Editing a minibinder against ribonuclease VapC

The target is the bacterial ribonuclease VapC.

Target sequence: MTREIILDTGPLIALLNSRDPHHAWARAQWDAIEPPLLSCEAVLVEACFLARRLTPGGQSRVLDFVRRGALDLSFSLSDEIDAVDRLVSKYRDVPMSLADACLVRMSELHHASPVLTLDRDFTIYRRSRRQRIPLLSPGGDPCQPKRPIGSGSEG

Starting binder: NDEEEEVEDFISFMYILMSTFKRKLKRKFKKKQISIEEAKEKMKEYLEFFKEEYEEVVKRSNPKNAEILKLYYESRVKSLQEFVKELEKEQ

A model of the two together, with the target as the first chain:
């Protein structure tokens, strides 16, 4: 049956921005995936913020992805608040954003679903204590350590 | 990179949404979750949305880009109409 894919902010922005260095890659991933992609409101907030600055109507286009069934935001932060808080605390020194914590929790809830991301921090995060998170990213494999604190890679 | 980027971004945006619509519609139709009449009604609703998005982008476009967008829009409307006709033939 169709495997559900968990969507991070970076690839979402890459789909919307034709000049993004990862646009062609993101489009190829999209072509291979059966919508909807799973995501969360924290990612949507990040995507809206970035898209609004990139193109006229960018925020509305992100909202249309939800309205038109490309994204599923059924994940409930309030239902998962304890697990998300534990992840944020565990990864304080990375640091882990709220969006990343939600995506890691979604990976725990959707064990067969990889996270579609451009963020190398996902090679550091673990789900269910010690498990690697299955990822869809350019190159496919972890290849370098996480960059120092303050490097924004989600966009 | 000025207004040409906006045309390319719009095309990418609409590609994602139209592919989503087509895949979801075909899946529901093949699973007999919707009738052909329901599929046609959903297509009409989608085309109203597409028209609104097209008109907003055209308002911000120079004449060259407006012509590119017009050709794109007309082609994609026809493509979607044929897609639904093909679904009807497959039942």
């Amino acid at each position: 049956m169709t495997r559900e894919i968990i969507l991070d902010t970076g690839p979402l922005i890459a789909l919307l921005n034709s000049r993004d260095p990862h646009h062609a890659w993101a489009r190829a991933q999209w072509d291979a995936i059966e919508p909807p992609l799973l995501s969360c409101e924290a990612v949507l907030v990040e995507a809206c913020f970035l898209a609004r600055r990139l193109t006229p109507g960018g925020q509305s286009r992100v909202l249309d992805f939800v309205r038109r069934g490309a994204l599923d935001l059924s994940f409930s932060l309030s239902d998962e608040i304890d697990a998300v808080d534990r992840l944020v605390s565990k990864y304080r020194d990375v640091p882990m954003s709220l969006a990343d914590a939600c995506l890691v929790r979604m990976s725990e809830l959707h064990h067969a679903s990889p996270v579609l991301t451009l963020d190398r921090d996902f090679t550091i995060y673990r789900r269910s204590r010690r498990q690697r998170i299955p990822l869809l990213s350019p190159g496919g494999d972890p290849c370098q350590p996480k960059r120092p604190i303050g490097s924004g890679s989600e966009g | 990179n000025d207004e040409e980027e906006e045309v390319e971004d719009f095309i990418s945006f609409m590609y994602i949404l139209m592919s989503t619509f087509k895949r979801k519609l075909k899946r529901k139709f093949k699973k007999k979750q919707i009738s052909i009449e329901e599929a046609k009604e959903k297509m009409k609703e989608y085309l109203e949305f597409f028209k609104e998005e097209y008109e907003e982008v055209v308002k911000r476009s120079n004449p060259k880009n407006a012509e590119i967008l017009k050709l794109y829009y007309e082609s994609r409307v026809k493509s979607l109409q044929e897609f639904v006709k093909e679904l009807e033939k497959e039942q």

Every structure and outcome here is a computer prediction, and none has been measured in a lab.

1. What does L17I do to the starting design? Leu17, in the binder's first helix, rests against the target's Asp64, Phe65 and Arg68. Result: predicted affinity holds steady. Isoleucine keeps Phe65 and Arg68 but lets go of Asp64, which suggests that this contact is dispensable. The edit is not kept.

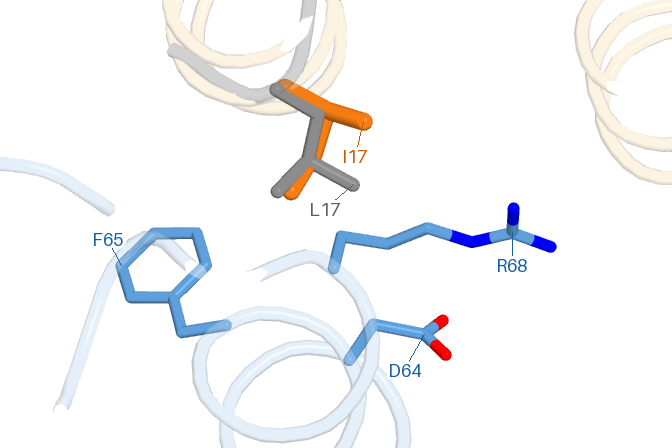
L17I beside the target's Asp64, Phe65 and Arg68, with the old side chain gray, the new one orange and target residues blue. Only one of the repeated predictions is pictured each time, with dashes for its possible hydrogen bonds; the text counts only contacts that most of the models share.

2. How about L17V, which puts a smaller side chain against the same target residues? Result: predicted binding is about the same, and Leu17 stays. Valine also reaches Phe65 and Arg68, so a modest hydrophobic group seems sufficient.

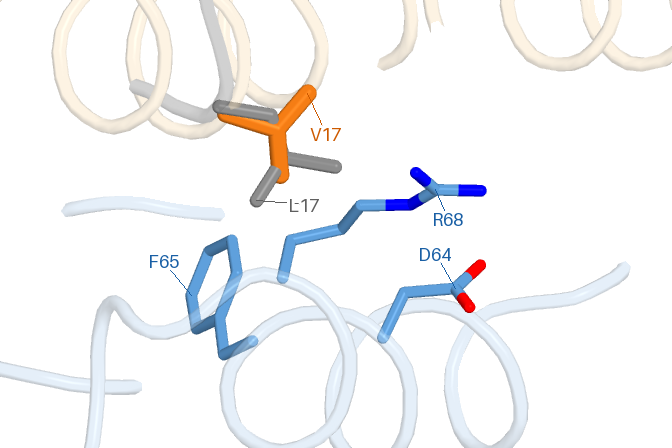
L17V with the target's Asp64, Phe65 and Arg68.

3. What happens with F13I? The binder's Phe13, in the first helix, nestles among the target's Leu16, Arg61, Asp64 and Phe65. Result: predicted affinity falls sharply, and the binder has no reliable placement on the target. Isoleucine is hydrophobic too, but probably cannot fill the space as a flat ring does. Phe13 stays.

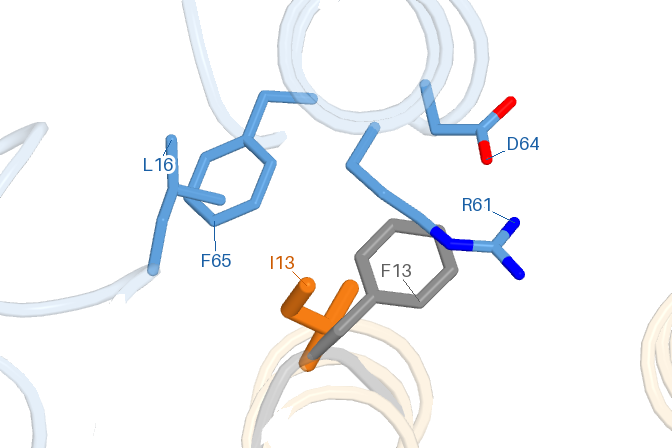
F13I with the target's Leu16, Arg61, Asp64 and Phe65.

4. What does lengthening an acid with D9E do? Asp9, early in the binder's first helix, hydrogen bonds to the backbone and side chain of the target's loop residue Ser18. Result: the edit is predicted to weaken binding and is dropped. Glutamate keeps those bonds, while the binder's Glu6 loses the target's Thr55 and Arg61, and its Phe13 loses Leu16. The extra length may nudge the helix, though similar losses prove harmless in other designs.

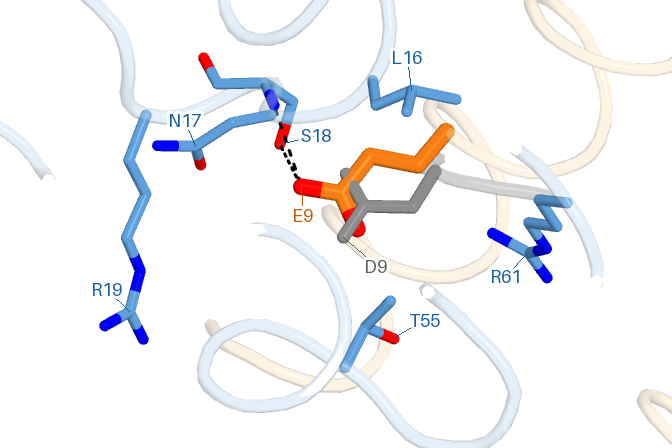
D9E with the target's Ser18 and nearby Leu16, Thr55 and Arg61.

5. How does Y15L fare? The binder's Tyr15, in the first helix, lies along the target's Arg27 and hydrogen bonds to Asp31. Result: the edit is predicted to diminish binding greatly, leaving the complex unresolved. Leucine has neither ring nor hydroxyl, and either loss could be responsible. Tyr15 remains.

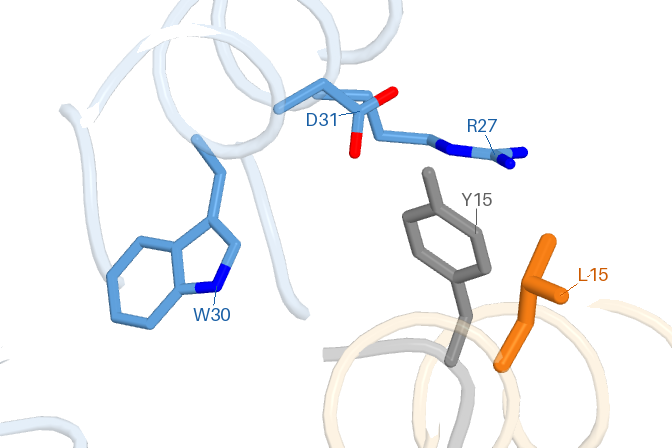
Y15L with the target's Arg27, Trp30 and Asp31.

6. What comes of F49K? Phe49, in the binder's second helix, leans on the target's Asp64 and Arg68. Result: predicted affinity drops steeply, with no trustworthy bound arrangement, so the edit is discarded. Lysine could in principle pair with Asp64, but it likely offers too little packing surface and may repel Arg68.

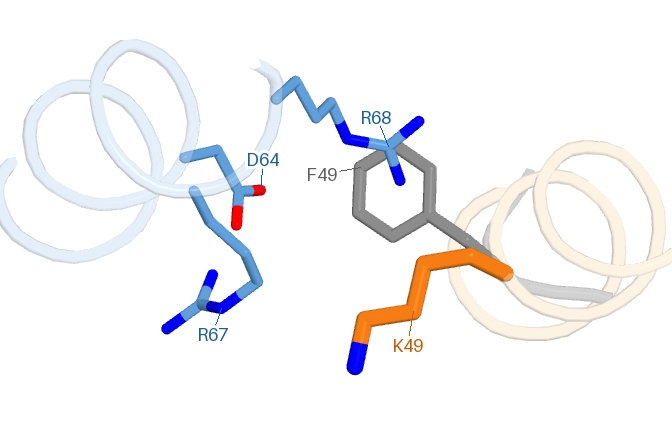
F49K with the target's Asp64, Arg67 and Arg68.

7. Does R60K make a difference? Arg60, in the binder's second helix, touches the target's Pro56 and sits near the like-charged Arg61. Result: predicted affinity is essentially unchanged, and Arg60 stays. Lysine makes no lasting contact with the target, so touching Pro56 appears to add little.

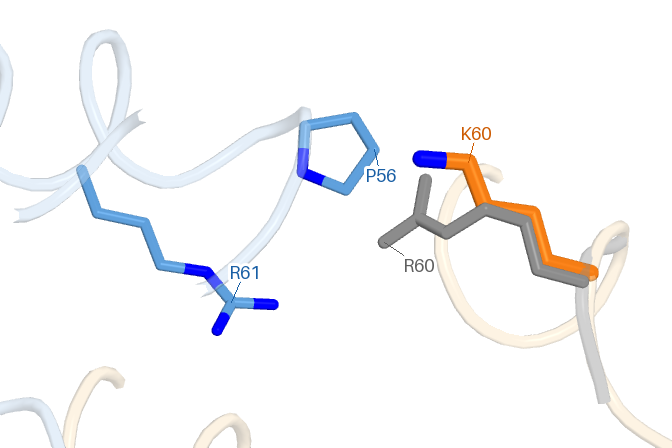
R60K with the target's Pro56 and Arg61.

8. What about Y15K, which offers a positive charge where the binder's tyrosine meets the target's Arg27 and Asp31? Result: this is predicted to weaken binding severely, and no dependable complex emerges. With leucine faring similarly, the site seems to need tyrosine's ring, its hydroxyl or both. The edit is set aside.

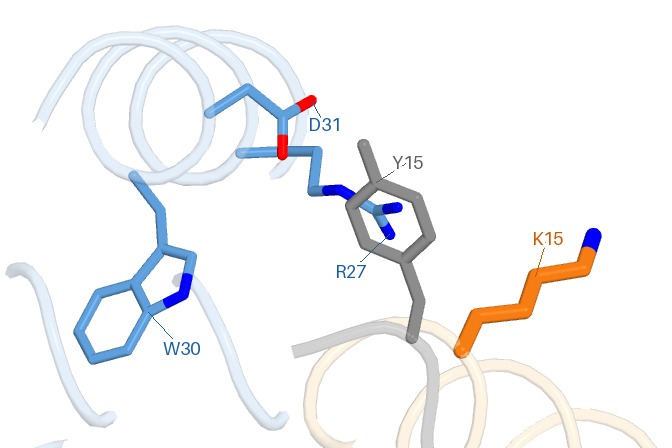
Y15K with the target's Arg27, Trp30 and Asp31.

9. How does F13N play out? It puts a small amide where the binder's ring meets the target's Leu16, Arg61, Asp64 and Phe65. Result: predicted affinity plunges, and the binder's position becomes uncertain. Asparagine and isoleucine both lack the broad aromatic face that this partly hydrophobic patch appears to need. Phe13 is retained.

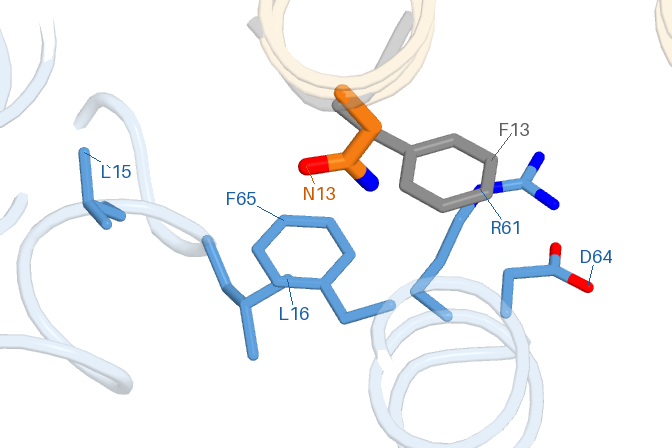
F13N with the target's Leu16, Arg61, Asp64 and Phe65.

10. What if R60Q removes the binder's charge beside the target's Pro56 and Arg61? Result: predicted binding hardly moves, and the edit is not adopted. Glutamine, like lysine, finds no stable partner. Charged or neutral, this position seems peripheral.

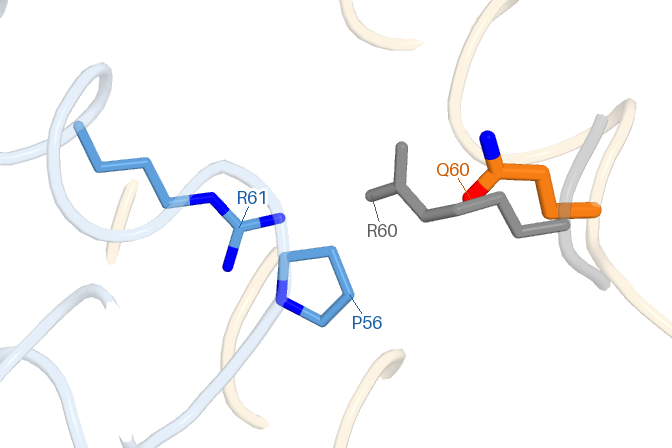
R60Q with the target's Pro56 and Arg61.

11. What does F49A do, leaving a methyl where the binder's ring covers the target's Asp64 and Arg68? Result: predicted affinity falls a long way, with no credible docking, so Phe49 stays. Alanine adds no charge, which points to loss of the ring as a problem shared with lysine.

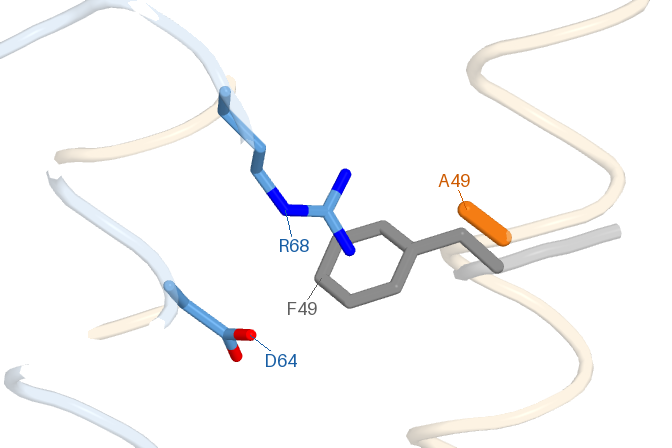
F49A with the target's Asp64 and Arg68.

12. What follows from R23P? Arg23, in the binder's first helix, hydrogen bonds to the backbone of the target's Trp30, Asp31 and Ile33 and rests against Pro35. Result: the edit is predicted to diminish binding drastically, and the binding mode is left undefined. Proline cannot donate those bonds and probably distorts the helix too. It is dropped.

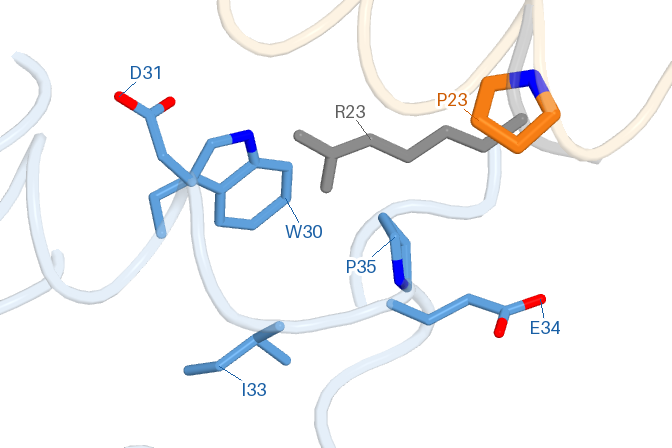
R23P with the target's Trp30, Asp31, Ile33 and Pro35.

13. How does Y46A turn out? Tyr46, in the binder's second helix, only grazes the target's Arg68. Result: predicted affinity falls, and Tyr46 stays. Alanine makes no consistent target contact, while the binder's Phe13 loses the target's Leu16 and its Leu17 loses Asp64. The tyrosine may work indirectly, by bracing the binder's interface residues.

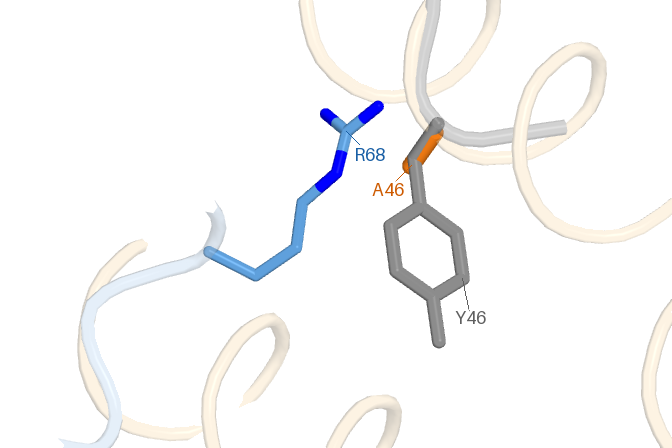
Y46A with the target's Arg68.

14. What happens when F49W enlarges the binder's ring against the target's Asp64 and Arg68? Result: the edit is predicted to strengthen binding, making this the best design so far. Tryptophan keeps the same partners, although the binder's Glu6 loses the target's Thr55 and Arg61. A broader aromatic face plausibly covers this patch better, consistent with the lysine and alanine outcomes.

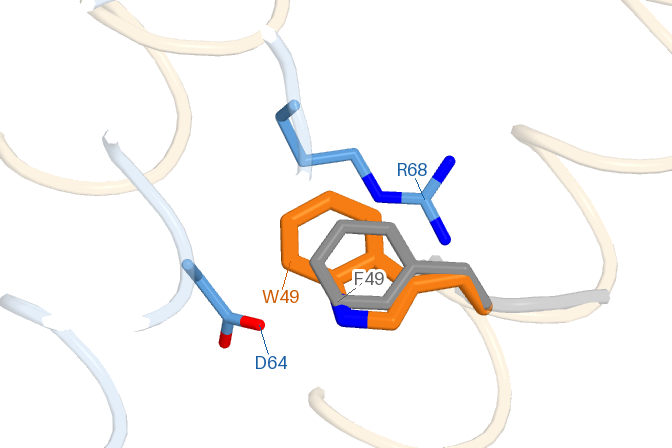
F49W with the target's Asp64 and Arg68.

15. With Trp49 in place, what does D9N do? It neutralizes the binder's aspartate that hydrogen bonds to the target's Ser18. Result: predicted affinity stays level, and Asp9 remains. Asparagine preserves the bonds, while the binder's Glu6 regains the target's Thr55 and Arg61 and its Phe13 loses Leu16. Taken with D9E, this suggests that length matters more than charge.

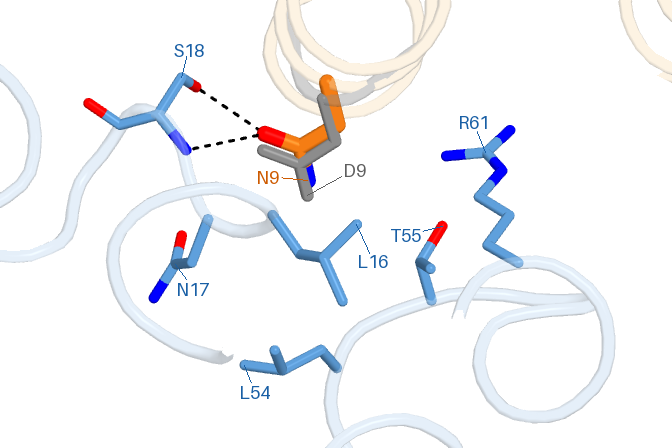
D9N with the target's Ser18 and nearby Leu16, Thr55 and Arg61.

16. What about R23K? In the best design so far, the binder's Arg23 bonds to the backbone of the target's Trp30, Asp31 and Ile33. Result: predicted affinity rises, and the edit joins F49W. Lysine keeps these bonds and adds contact with the target's Pro35, though the binder's Ser19 loses its bond to Trp30. Lysine's compact charged tip may fit the clustered carbonyls more neatly, and unlike proline it can donate to them.

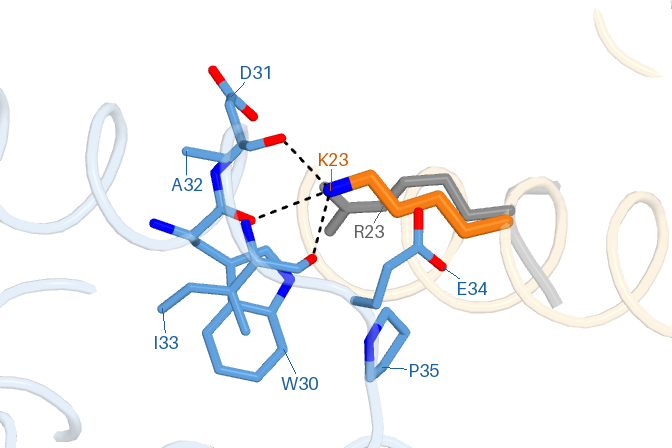
R23K with the target's Trp30, Asp31, Ile33 and Pro35.

17. What is the effect of I16A? In the best design so far, the binder's first-helix Ile16 contacts the target's Leu15, Arg27, Trp30 and Phe65. Result: the edit is predicted to boost binding and is carried forward. Alanine gives up Arg27, keeps the others and gains a hydrogen bond from its backbone to Trp30, while the binder's Glu6 bonds to the target's Thr55 again. The smaller side chain may let the helix settle closer.

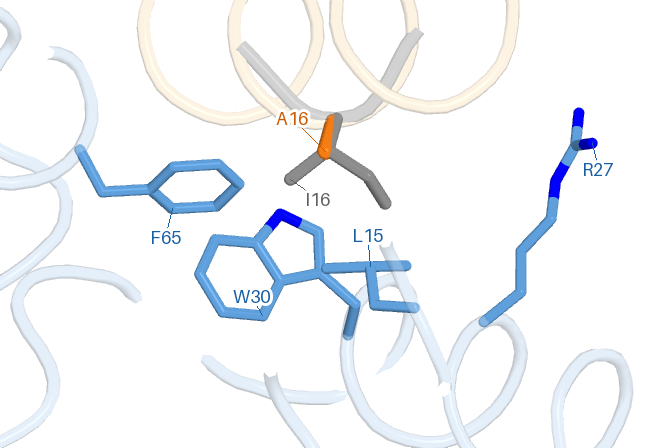
I16A with the target's Leu15, Arg27, Trp30 and Phe65.

18. How does V57M compare? Val57, in the binder's second helix, just brushes the target's Arg61. Result: predicted affinity shows no real change, and Val57 stays. Methionine's contact is equally faint, so its length seems to buy nothing, and the binder's Glu6 loses its bond to the target's Thr55.

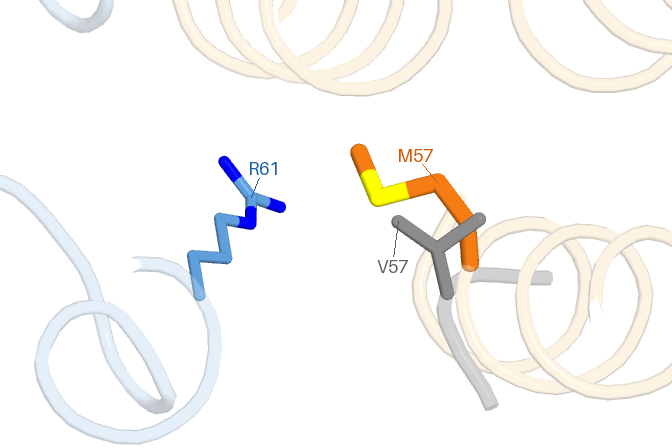
V57M with the target's Arg61.

The best design overall combines F49W, R23K and I16A. Its modelled interface is confident, and its predicted affinity is far above that of the start.

Final binder: NDEEEEVEDFISFMYALMSTFKKKLKRKFKKKQISIEEAKEKMKEYLEWFKEEYEEVVKRSNPKNAEILKLYYESRVKSLQEFVKELEKEQ

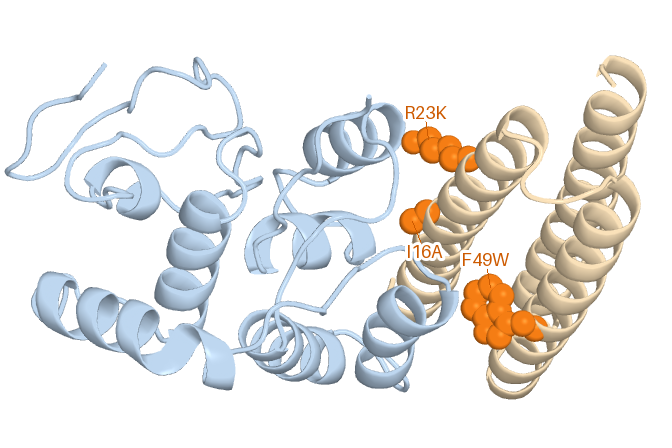
The whole final complex, with the target pale blue, the binder pale orange and side chains that differ from the start shown as orange spheres.

So what does VapC want from a binder? The predictions favor aromatic side chains at the main anchors: phenylalanine at binder position 13 against the target's Leu16 and Phe65, tyrosine at 15 against Arg27 and Asp31, and tryptophan at 49 over Asp64 and Arg68. They also favor a small alanine at 16 beside the target's Trp30, lysine at 23 to bond with the backbone at Trp30, Asp31 and Ile33, and a short aspartate or asparagine at 9 for Ser18.

Binder position 17 accepts leucine, isoleucine or valine, and positions 57 and 60 are indifferent to the edits tried. The predictions argue against removing the anchor rings, lengthening residue 9, placing proline at 23, or trimming the binder's Tyr46, even though it scarcely reaches the target.